# Nanobody mutations against the flagellar brake protein YcgR

The target was YcgR, a flagellar brake protein from Thauera aminoaromatica. Its site was made mostly of strands and loops, with hydrophobic side chains set among charged ones. All structures and binding effects described here came from computation, not measurement.

Target sequence: MAELSTPSPASPAPLDGGRGDELEKFTLRGARQILQLLQDLITHRGLITAHTGGGHSFMTAVLKVDEERGRVVLDPSPDPQANRRALAAPRLTCVTQLDGIRIQFPLVGLGEGQDKGRPALFAPLPAEMLRLQRREFYRLQVPLAHELSCLLKAEDLARKPVEVSARVIDIGAGGVAVVVPTGAAEFVIGGTLPACRLALPDGEPIELDLEVRNLNRQTQRNGTEQLRVGLRFAALPRAADTRIQRYIFKTERALNAKARGGL

Starting nanobody: QVQLVESGGGMVQPGGSLRLSCAASGFTFSSYAMSWVRRAPGKGPEWVSTISPLGGSTSYADSVKGRFTISRDNAKNTLYLQMNSLKPEDTALYYCARDLDYWESGRFDIWGQGTQVTVSS

In silico complex, binder last:
Amino acid sequence: MAELSTPSPASPAPLDGGRGDELEKFTLRGARQILQLLQDLITHRGLITAHTGGGHSFMTAVLKVDEERGRVVLDPSPDPQANRRALAAPRLTCVTQLDGIRIQFPLVGLGEGQDKGRPALFAPLPAEMLRLQRREFYRLQVPLAHELSCLLKAEDLARKPVEVSARVIDIGAGGVAVVVPTGAAEFVIGGTLPACRLALPDGEPIELDLEVRNLNRQTQRNGTEQLRVGLRFAALPRAADTRIQRYIFKTERALNAKARGGL
Amino acid sequence: QVQLVESGGGMVQPGGSLRLSCAASGFTFSSYAMSWVRRAPGKGPEWVSTISPLGGSTSYADSVKGRFTISRDNAKNTLYLQMNSLKPEDTALYYCARDLDYWESGRFDIWGQGTQVTVSS
């Protein structure tokens, strides 16, 4: 059987757990809300990407909710290895969309079984589900040609003030990710960087306060080390939010118009 | 416009094999369970087999278990039925059907025109 050779879109990645405080207000924990949202997924036939860890995922769907037994029934993968990874995983992170709203939920205690001779995967109902508007989860990958930068007002190793111009690699409604050379400044998770300046292409830089949310060291092929810094907008004025959303929308439209069939 | 178009039928001797195909268009194929249903001369419709939306779960009527294999290729929007060890009683018009509810018995809303399978010496 010949397979289609056209490229597939990348599966959506789960949201970073380090954003837990920001996401709490969008988290459903009521049993009735969870059941209704799962039923909406069934009714709309939502396709789900189930992440098993280690960069692995498989496509599934909620086939039904068994309210009496308190469990969800999932479509197994036709790939037995994907099923084995799912059953071995301590949890699945399920990601899907419903009418442009992103839905993310954990499943723990996944099991394999049959109902009336039909194989399926089973799990207890999730204890929580995230329900997010697109703007709350989307991160634009910033094109290199835009040379988007953020001037960070940070401290060096001697706790003296230092200004670092950092390249912005992604941007969303809640923050940015930047790269800086290792050692350019000291960053502490939870630390606040006041009065930073985000340079967008279409106007004056935006002054904003940033909070460090995550740090990842990266080594380039030439041995040069850099630091990826995840930064949350601590308090974002409405005018700044509007400019950021406009940049994201305009850039996304331009990227989509070029068609991604190139490299 | 939702369409299901079956092909691959024909005449075959007992013990032979055929592979049926069903080309789907006009809807998101991978969101639906799919079924094969057959109608023998002078009889009503008989459910043959069902496959889950992403293909991980299959089921068969007792009369065809071990001889028939349902499969799908969601990238090509195509449903298949591999029929082996064919018997004269398998002679029927075979329909591809869109199944609205994999678990709650077949509720079929869209059908193809059917493809004839004839098993005779």
């Amino acid at each position: 059987m010949a397979e289609l050779s056209t490229p597939s879109p990348a599966s959506p990645a789960p949201l970073d757990g380090g954003r837990g405080d920001e996401l709490e207000k969008f988290t459903l924990r009521g049993a009735r809300q969870i059941l209704q949202l799962l039923q909406d997924l069934i009714t709309h036939r939502g396709l789900i990407t189930a992440h098993t860890g280690g960069g692995h995922s498989f496509m599934t769907a909620v086939l039904k909710v068994d309210e009496e037994r308190g469990r969800v029934v999932l479509d197994p993968s036709p790939d037995p290895q994907a099923n084995r990874r799912a059953l071995a995983a301590p949890r699945l992170t399920c990601v899907t969309q419903l009418d442009g709203i992103r839905i993310q939920f954990p499943l723990v205690g996944l099991g394999e079984g049959q109902d009336k001779g039909r194989p399926a995967l089973f799990a207890p109902l999730p204890a929580e589900m995230l329900r997010l508007q697109r703007r709350e989860f989307y991160r634009l990958q910033v094109p290199l040609a835009h040379e988007l930068s953020c001037l960070l007002k940070a401290e060096d190793l001697a706790r003296k003030p230092v200004e670092v111009s950092a390249r912005v690699i992604d941007i969303g409604a809640g923050g940015v990710a930047v790269v800086v050379p290792t050692g350019a400044a000291e960053f502490v998770i939870g630390g606040t960087l006041p009065a930073c300046r985000l340079a967008l292409p279409d106007g004056e830089p935006i002054e904003l306060d940033l909070e460090v949310r995550n740090l990842n060291r990266q080594t380039q092929r030439n041995g040069t080390e850099q630091l990826r810094v995840g930064l949350r907008f601590a308090a974002l004025p409405r005018a700044a939010d509007t400019r950021i959303q406009r940049y994201i929308f305009k850039t996304e439209r331009a990227l989509n118009a070029k068609a991604r069939g190139g490299l | 416009q939702v369409q299901l178009v079956e092909s691959g039928g024909g005449m075959v001797q007992p013990g032979g094999s055929l592979r049926l195909s069903c080309a789907a268009s006009g809807f998101t194929f991978s969101s639906y369970a799919m079924s094969w249903v057959r109608r023998a001369p002078g009889k009503g419709p008989e459910w043959v087999s069902t496959i889950s939306p992403l293909g991980g779960s299959t089921s068969y009527a007792d009369s065809v278990k071990g001889r028939f294999t349902i499969s799908r290729d969601n990238a090509k929007n195509t449903l298949y039925l591999q029929m082996n060890s064919l018997k004269p009683e398998d002679t029927a018009l075979y329909y591809c059907a869109r199944d609205l509810d994999y678990w709650e018995s077949g509720r079929f809303d869209i059908w193809g025109q059917g493809t004839q399978v004839t098993v005779s010496s």

Target residues are labelled as such below; all others belong to the binder. Initially, CDR1 lay against target Arg45, CDR2 hydrogen-bonded to target Asp75, and Trp103 of CDR3 nestled among several residues, including target Leu63, Val73 and Arg118. Each trial modified the incumbent, the best design so far, and was compared with it.

## Trial 1: Asp31, Phe55, Gln102

Aspartate went in place of Ser31 (CDR1), phenylalanine in place of Gly55 (CDR2) and glutamine in place of Tyr102 (CDR3). Ser31 had rested on target Arg45, Gly55 had grazed target Asp75 and Pro78, and Tyr102 had held target Arg118.

The variant ranked far worse. It could not be placed reliably on the target, so contacts offered no explanation.

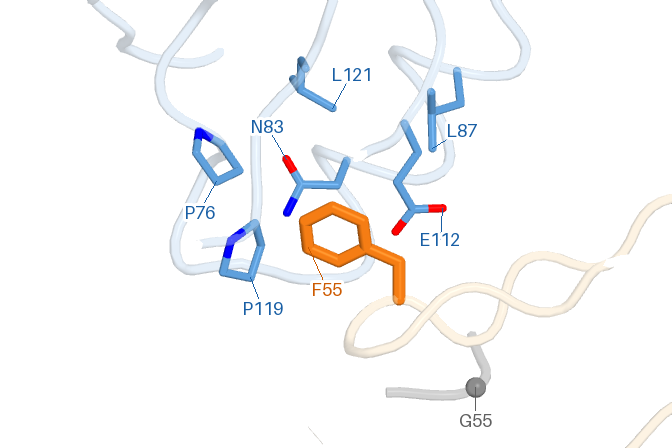
Phenylalanine (orange) in place of Gly55 (gray), with the old binder overlaid on the new pose and target residues including Pro76 and Pro119 in blue. Throughout, dashed lines are the polar contacts of just the one model drawn; the discussion ignores those that don't recur across predictions.

## Trial 2: Tyr50, Thr107

Tyrosine in place of Thr50 (CDR2), which had brushed target Arg118, accompanied threonine in place of Arg107 (CDR3), which had no steady contact.

Predicted affinity was lower. Tyr50 leaned on target Arg118, but Ser59 stopped packing there and Trp103 lost target Leu63 and Val73, perhaps outweighing the gain.

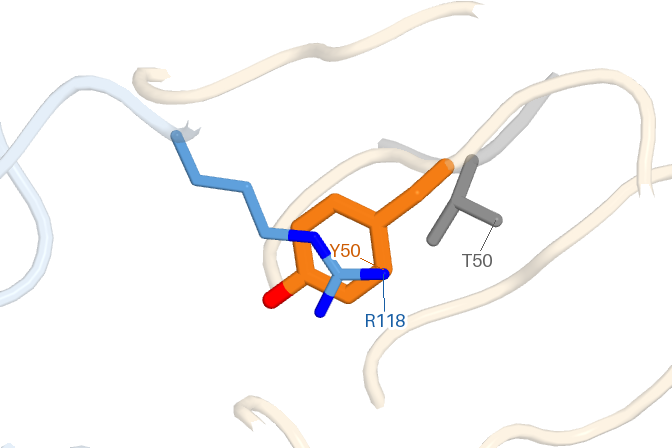
Tyrosine in place of Thr50, with target Arg118.

## Trial 3: Thr31, Ser101, Asp104, Thr107

Threonine went in place of Ser31, which lay against target Arg45. CDR3 received serine in place of Asp101, aspartate in place of Glu104 and threonine in place of Arg107, all at positions without steady contacts.

This design ranked better and became the incumbent. Thr31 reached target Leu47 as well, plausibly through its extra methyl group, and Ser101 hydrogen-bonded to target Arg118 while Ser59 let go. No mutation could be credited alone.

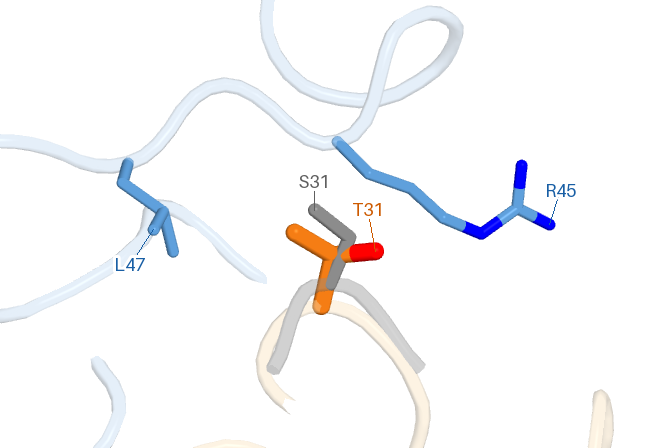
Threonine in place of Ser31, with target Arg45 and Leu47.

## Trial 4: Tyr50, Glu99, Arg107

This trial put tyrosine in place of Thr50, glutamate in place of Asp99 (CDR3) and arginine in place of Thr107. Only Thr50 had a contact, a glancing one with target Arg118.

The modelled interaction got stronger, and all three were carried forward. Tyr50 lay against target Arg118, a pairing that suits an aromatic ring. Backbone hydrogen bonds formed from Thr31 and Leu100 to target Arg45 and from Gly56 to target Asp75, although Ser101 lost its bond. Given trial 2, any benefit of Tyr50 probably depended on its surroundings.

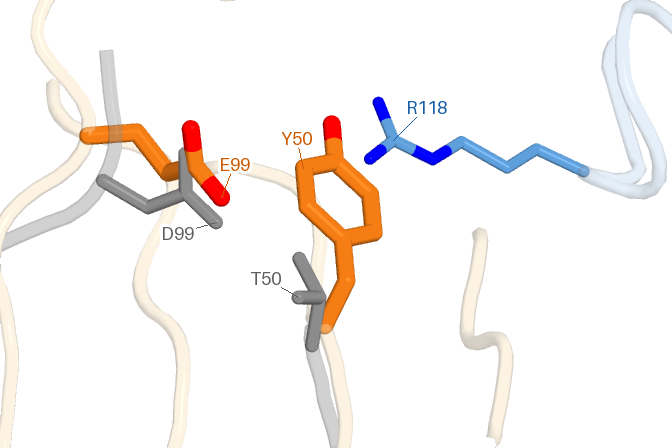
Tyrosine in place of Thr50 and glutamate in place of Asp99, with target Arg118.

## Trial 5: Arg30, Asp99, Asp101

Arginine went in place of Ser30 (CDR1), and aspartate in place of both Glu99 and Ser101. Ser30 had skimmed target Leu47 and Ser101 target Arg45; Glu99 had no steady partner.

The combination was predicted to destabilize the complex. Arg30 met target Leu47, and Asp101 formed salt bridges with target Lys116 and Arg118. However, Gly56 and Leu100 lost their backbone bonds and Arg107 approached the like-charged target Arg118, which may have cost more.

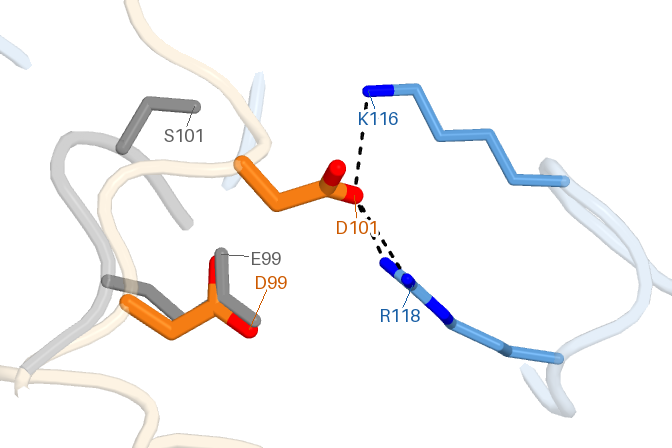
Aspartate in place of Ser101 and Glu99, with target Lys116 and Arg118 and the old binder overlaid on the new pose.

## Trial 6: Ile58, Asp59

CDR2 received isoleucine in place of Thr58, which had grazed target Pro119, and aspartate in place of Ser59, which had grazed target Gly117 and Arg118.

The pair ranked worse. Asp59 made a salt bridge with target Arg118, while Ile58 added no contact. Asp104 lost its bridge to target Lys64 and Thr31 its backbone bond, possibly an unfavorable trade.

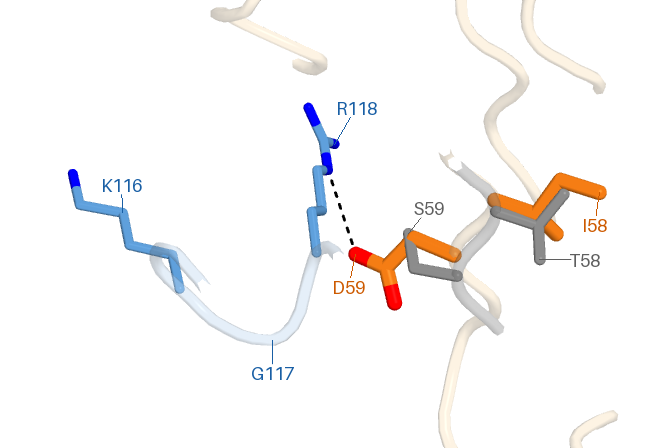
Aspartate in place of Ser59 and isoleucine in place of Thr58, with target Lys116, Gly117 and Arg118.

## Trial 7: Phe50, Asp99, Asp101

Phenylalanine went in place of Tyr50, which rested on target Arg118, with aspartate in place of the scarcely engaged Glu99 and Ser101.

Predicted affinity fell below the incumbent's. Phe50 kept the ring contact, neither aspartate found a partner, and Thr31 and Gly56 lost their backbone bonds. The missing hydroxyl's effect could not be separated from the CDR3 mutations.

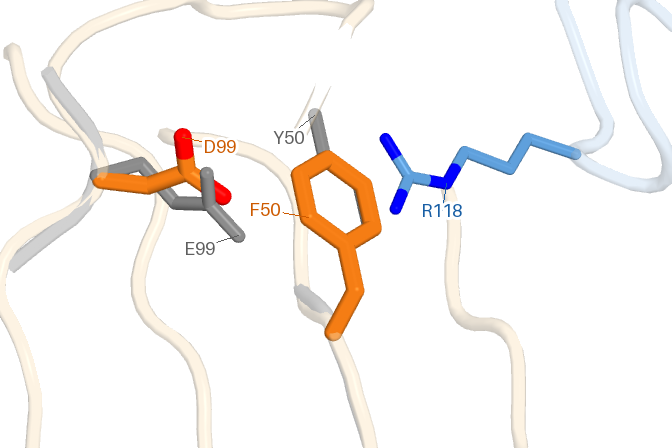
Phenylalanine in place of Tyr50 and aspartate in place of Glu99, with target Arg118.

## Trial 8: Asp99, Gln100, Asp101

Aspartate in place of Glu99 and Ser101 now came with glutamine in place of Leu100, which had a backbone hydrogen bond to target Arg45.

The modelled interaction got weaker. Gln100 also bonded to that arginine, but the new aspartates stayed unpaired and Asp104 lost its bridge to target Lys64. Extra charge without a partner may have been costly.

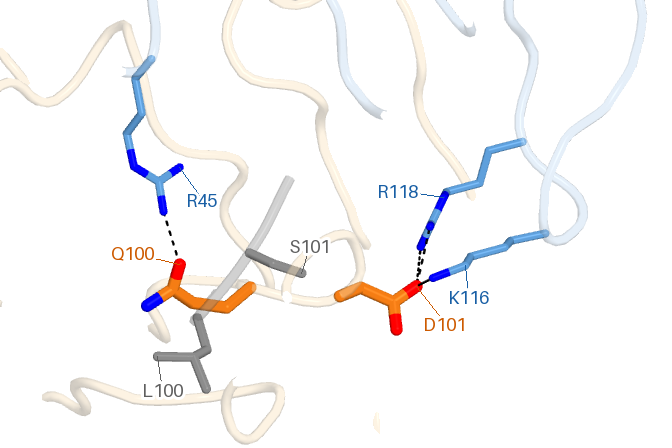
Glutamine in place of Leu100 and aspartate in place of Ser101, with target Arg45, Lys116 and Arg118.

## Trial 9: Asp59, Asp99, Leu102

Aspartate went in place of Ser59 and Glu99, neither much engaged, and leucine in place of Tyr102. The tyrosine had contacted target Ile42, Arg45 and Leu63, hydrogen-bonding to the arginine's backbone.

These mutations were predicted to stabilize the complex and were kept. Leu102 retained target Ile42 and Leu63, a natural aliphatic match. Target Arg118 gained a salt bridge from Asp59 and a hydrogen bond from Ser105. Unlike in trial 6, Asp104 kept its own bridge, which may help explain the difference.

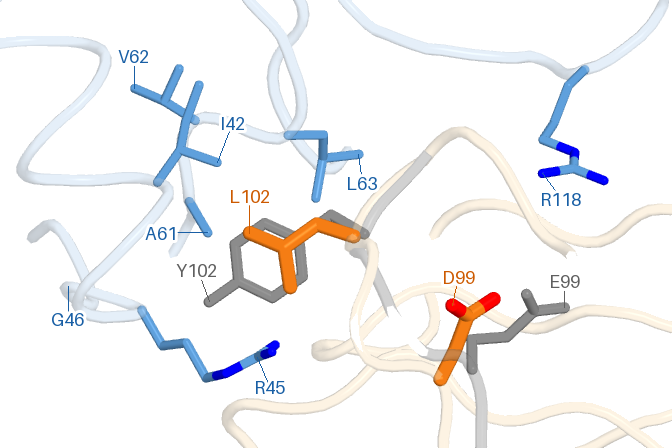
Leucine in place of Tyr102 and aspartate in place of Glu99, with target residues including Ile42, Arg45 and Leu63.

## Trial 10: Arg30, Lys58, Ile100

The mutations were arginine in place of Ser30, lysine in place of Thr58 and isoleucine in place of Leu100. Ser30 had brushed target Leu47, Thr58 had brushed target Arg118 and Pro119, and Leu100 had bonded to target Arg45.

Predicted affinity was essentially unchanged, so the incumbent stayed. Arg30 settled against target Leu47, Lys58 remained peripheral and Ile100 preserved the backbone bond.

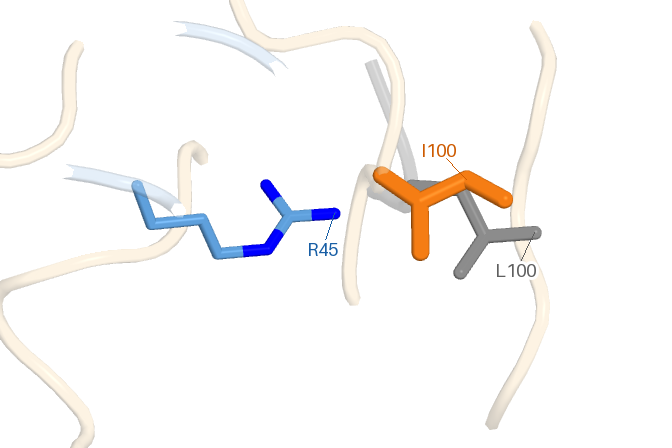
Isoleucine in place of Leu100, with target Arg45.

## Trial 11: Ile100

Isoleucine in place of Leu100, the backbone partner of target Arg45, was tried alone.

It ranked about the same and was not adopted. The bond persisted, suggesting that either isomer could support it. Framework contacts appeared with target Met1 and Leu4, while Leu102 lost target Leu63 and Ser105 its hydrogen bond.

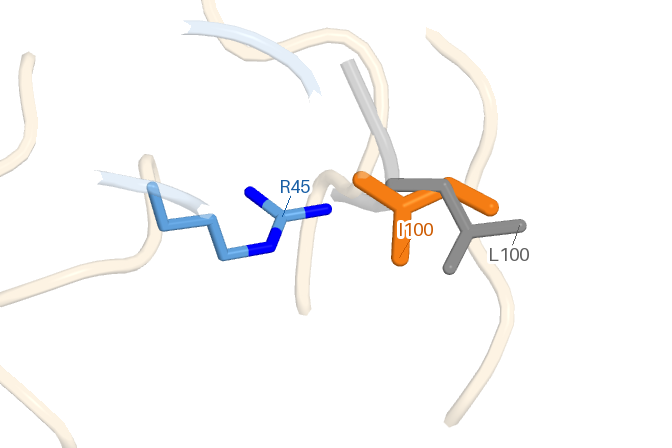
Isoleucine alone in place of Leu100, with target Arg45.

## Trial 12: Asp33, Asp101

Aspartate went in place of both Ala33 (CDR1) and Ser101, neither of which had a steady target contact.

Predicted affinity was far lower, and no reliable binding arrangement emerged. Added charge may have disturbed the loops, but there were no dependable contacts to confirm this.

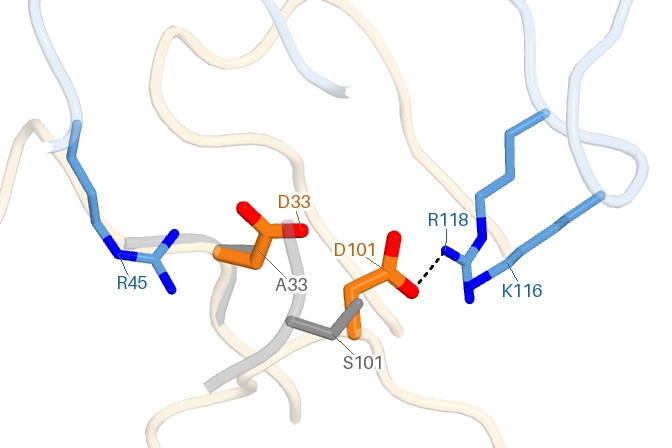
Aspartate in place of Ser101 and Ala33, with target Arg45, Lys116 and Arg118 and the old binder overlaid on the new pose.

## Trial 13: Gln33, Asp101

The same unengaged positions received glutamine in place of Ala33 and aspartate in place of Ser101.

The result ranked worse. Neither new residue engaged the target; Thr31 regained its backbone bond while Gly56 lost its own. The milder loss than in trial 12 suggested that, alongside Asp101, position 33 tolerated a neutral amide better than an acid.

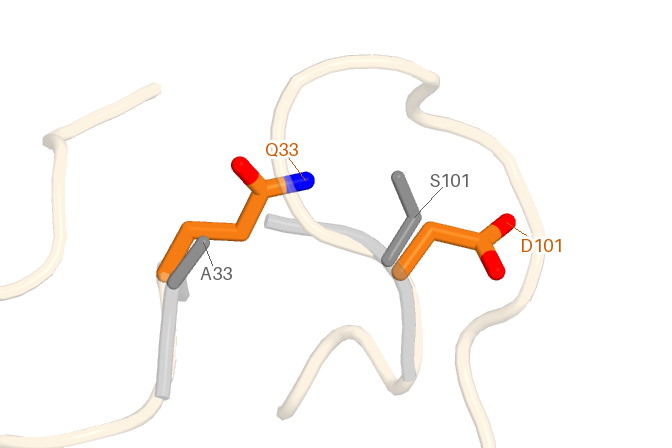
Aspartate in place of Ser101 and glutamine in place of Ala33, with no target residue near enough to draw.

## Trial 14: Lys58, Thr105

Lysine went in place of Thr58, which had skimmed target Arg118 and Pro119, and threonine in place of Ser105 (CDR3), which had hydrogen-bonded to target Arg118.

Predicted affinity was higher, making this the incumbent. Thr105 kept the bond, Lys58 only grazed target Pro119, and Trp103 lost a hydrogen bond to target Asp115. These contacts did not explain the gain, though branched threonine might have steadied the loop.

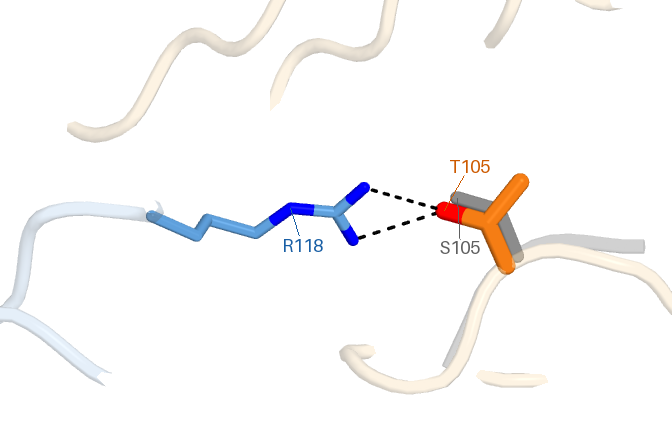
Threonine in place of Ser105, with target Arg118.

## Trial 15: Arg59

Arginine went in place of Asp59, the salt-bridge partner of target Arg118.

The modelled interaction became far weaker. Arg59 bonded to the backbone of target Lys116 but sat close to target Arg118, and Thr105 lost its hydrogen bond. Turning attraction into repulsion probably caused the loss, despite new salt bridges from Asp104.

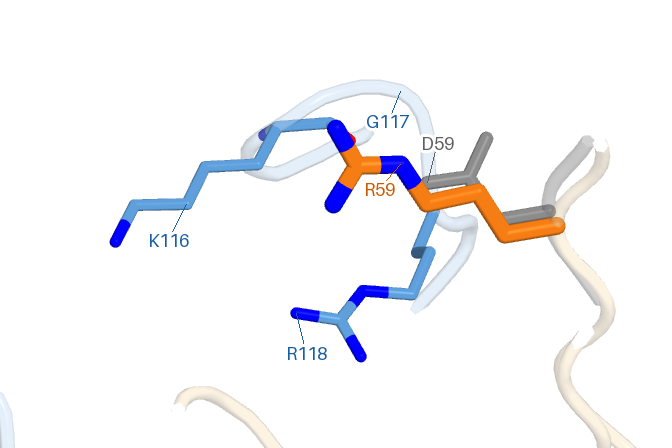
Arginine in place of Asp59, with target Lys116, Gly117 and Arg118.

## The resulting design

The design from trial 14 was the best overall and ranked far better than the start, with a confidently predicted interface. Its mutations were Thr31, Tyr50, Lys58, Asp59, Ser101, Leu102, Asp104 and Thr105.

Final sequence: QVQLVESGGGMVQPGGSLRLSCAASGFTFSTYAMSWVRRAPGKGPEWVSYISPLGGSKDYADSVKGRFTISRDNAKNTLYLQMNSLKPEDTALYYCARDLSLWDTGRFDIWGQGTQVTVSS

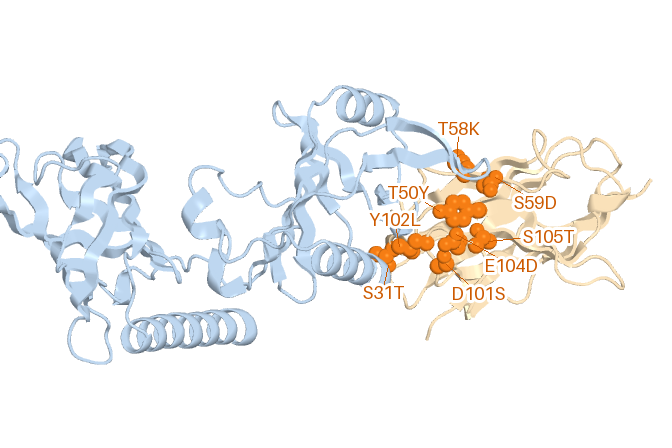
The final complex, with the target pale blue, the binder pale orange and side chains differing from the start as orange spheres.

## What YcgR wanted from a binder

The predictions favored surrounding target Arg118 with tyrosine at 50, aspartate at 59 and a small hydroxyl side chain at 105. They also favored designs with hydrophobic Leu102 and Trp103 over target Leu63, acidic Asp104 beside target Lys64, and Thr31 against target Arg45 and Leu47. Most of these arrived in groups and Trp103 was never varied, so individual contributions remained uncertain. Ser52, Leu54 and Gly56 supplied hydrogen bonds to target Asp75, while position 100 held target Arg45 through a backbone bond and accepted leucine or isoleucine.

The predictions most clearly disfavored arginine at 59. Every variant that restored Asp101 also ranked worse, including both that enlarged Ala33, although neither change was tested alone. The combination of Asp31, Phe55 and Gln102 was strongly disfavored, and new salt bridges did not reliably raise predicted affinity when existing bonds were lost.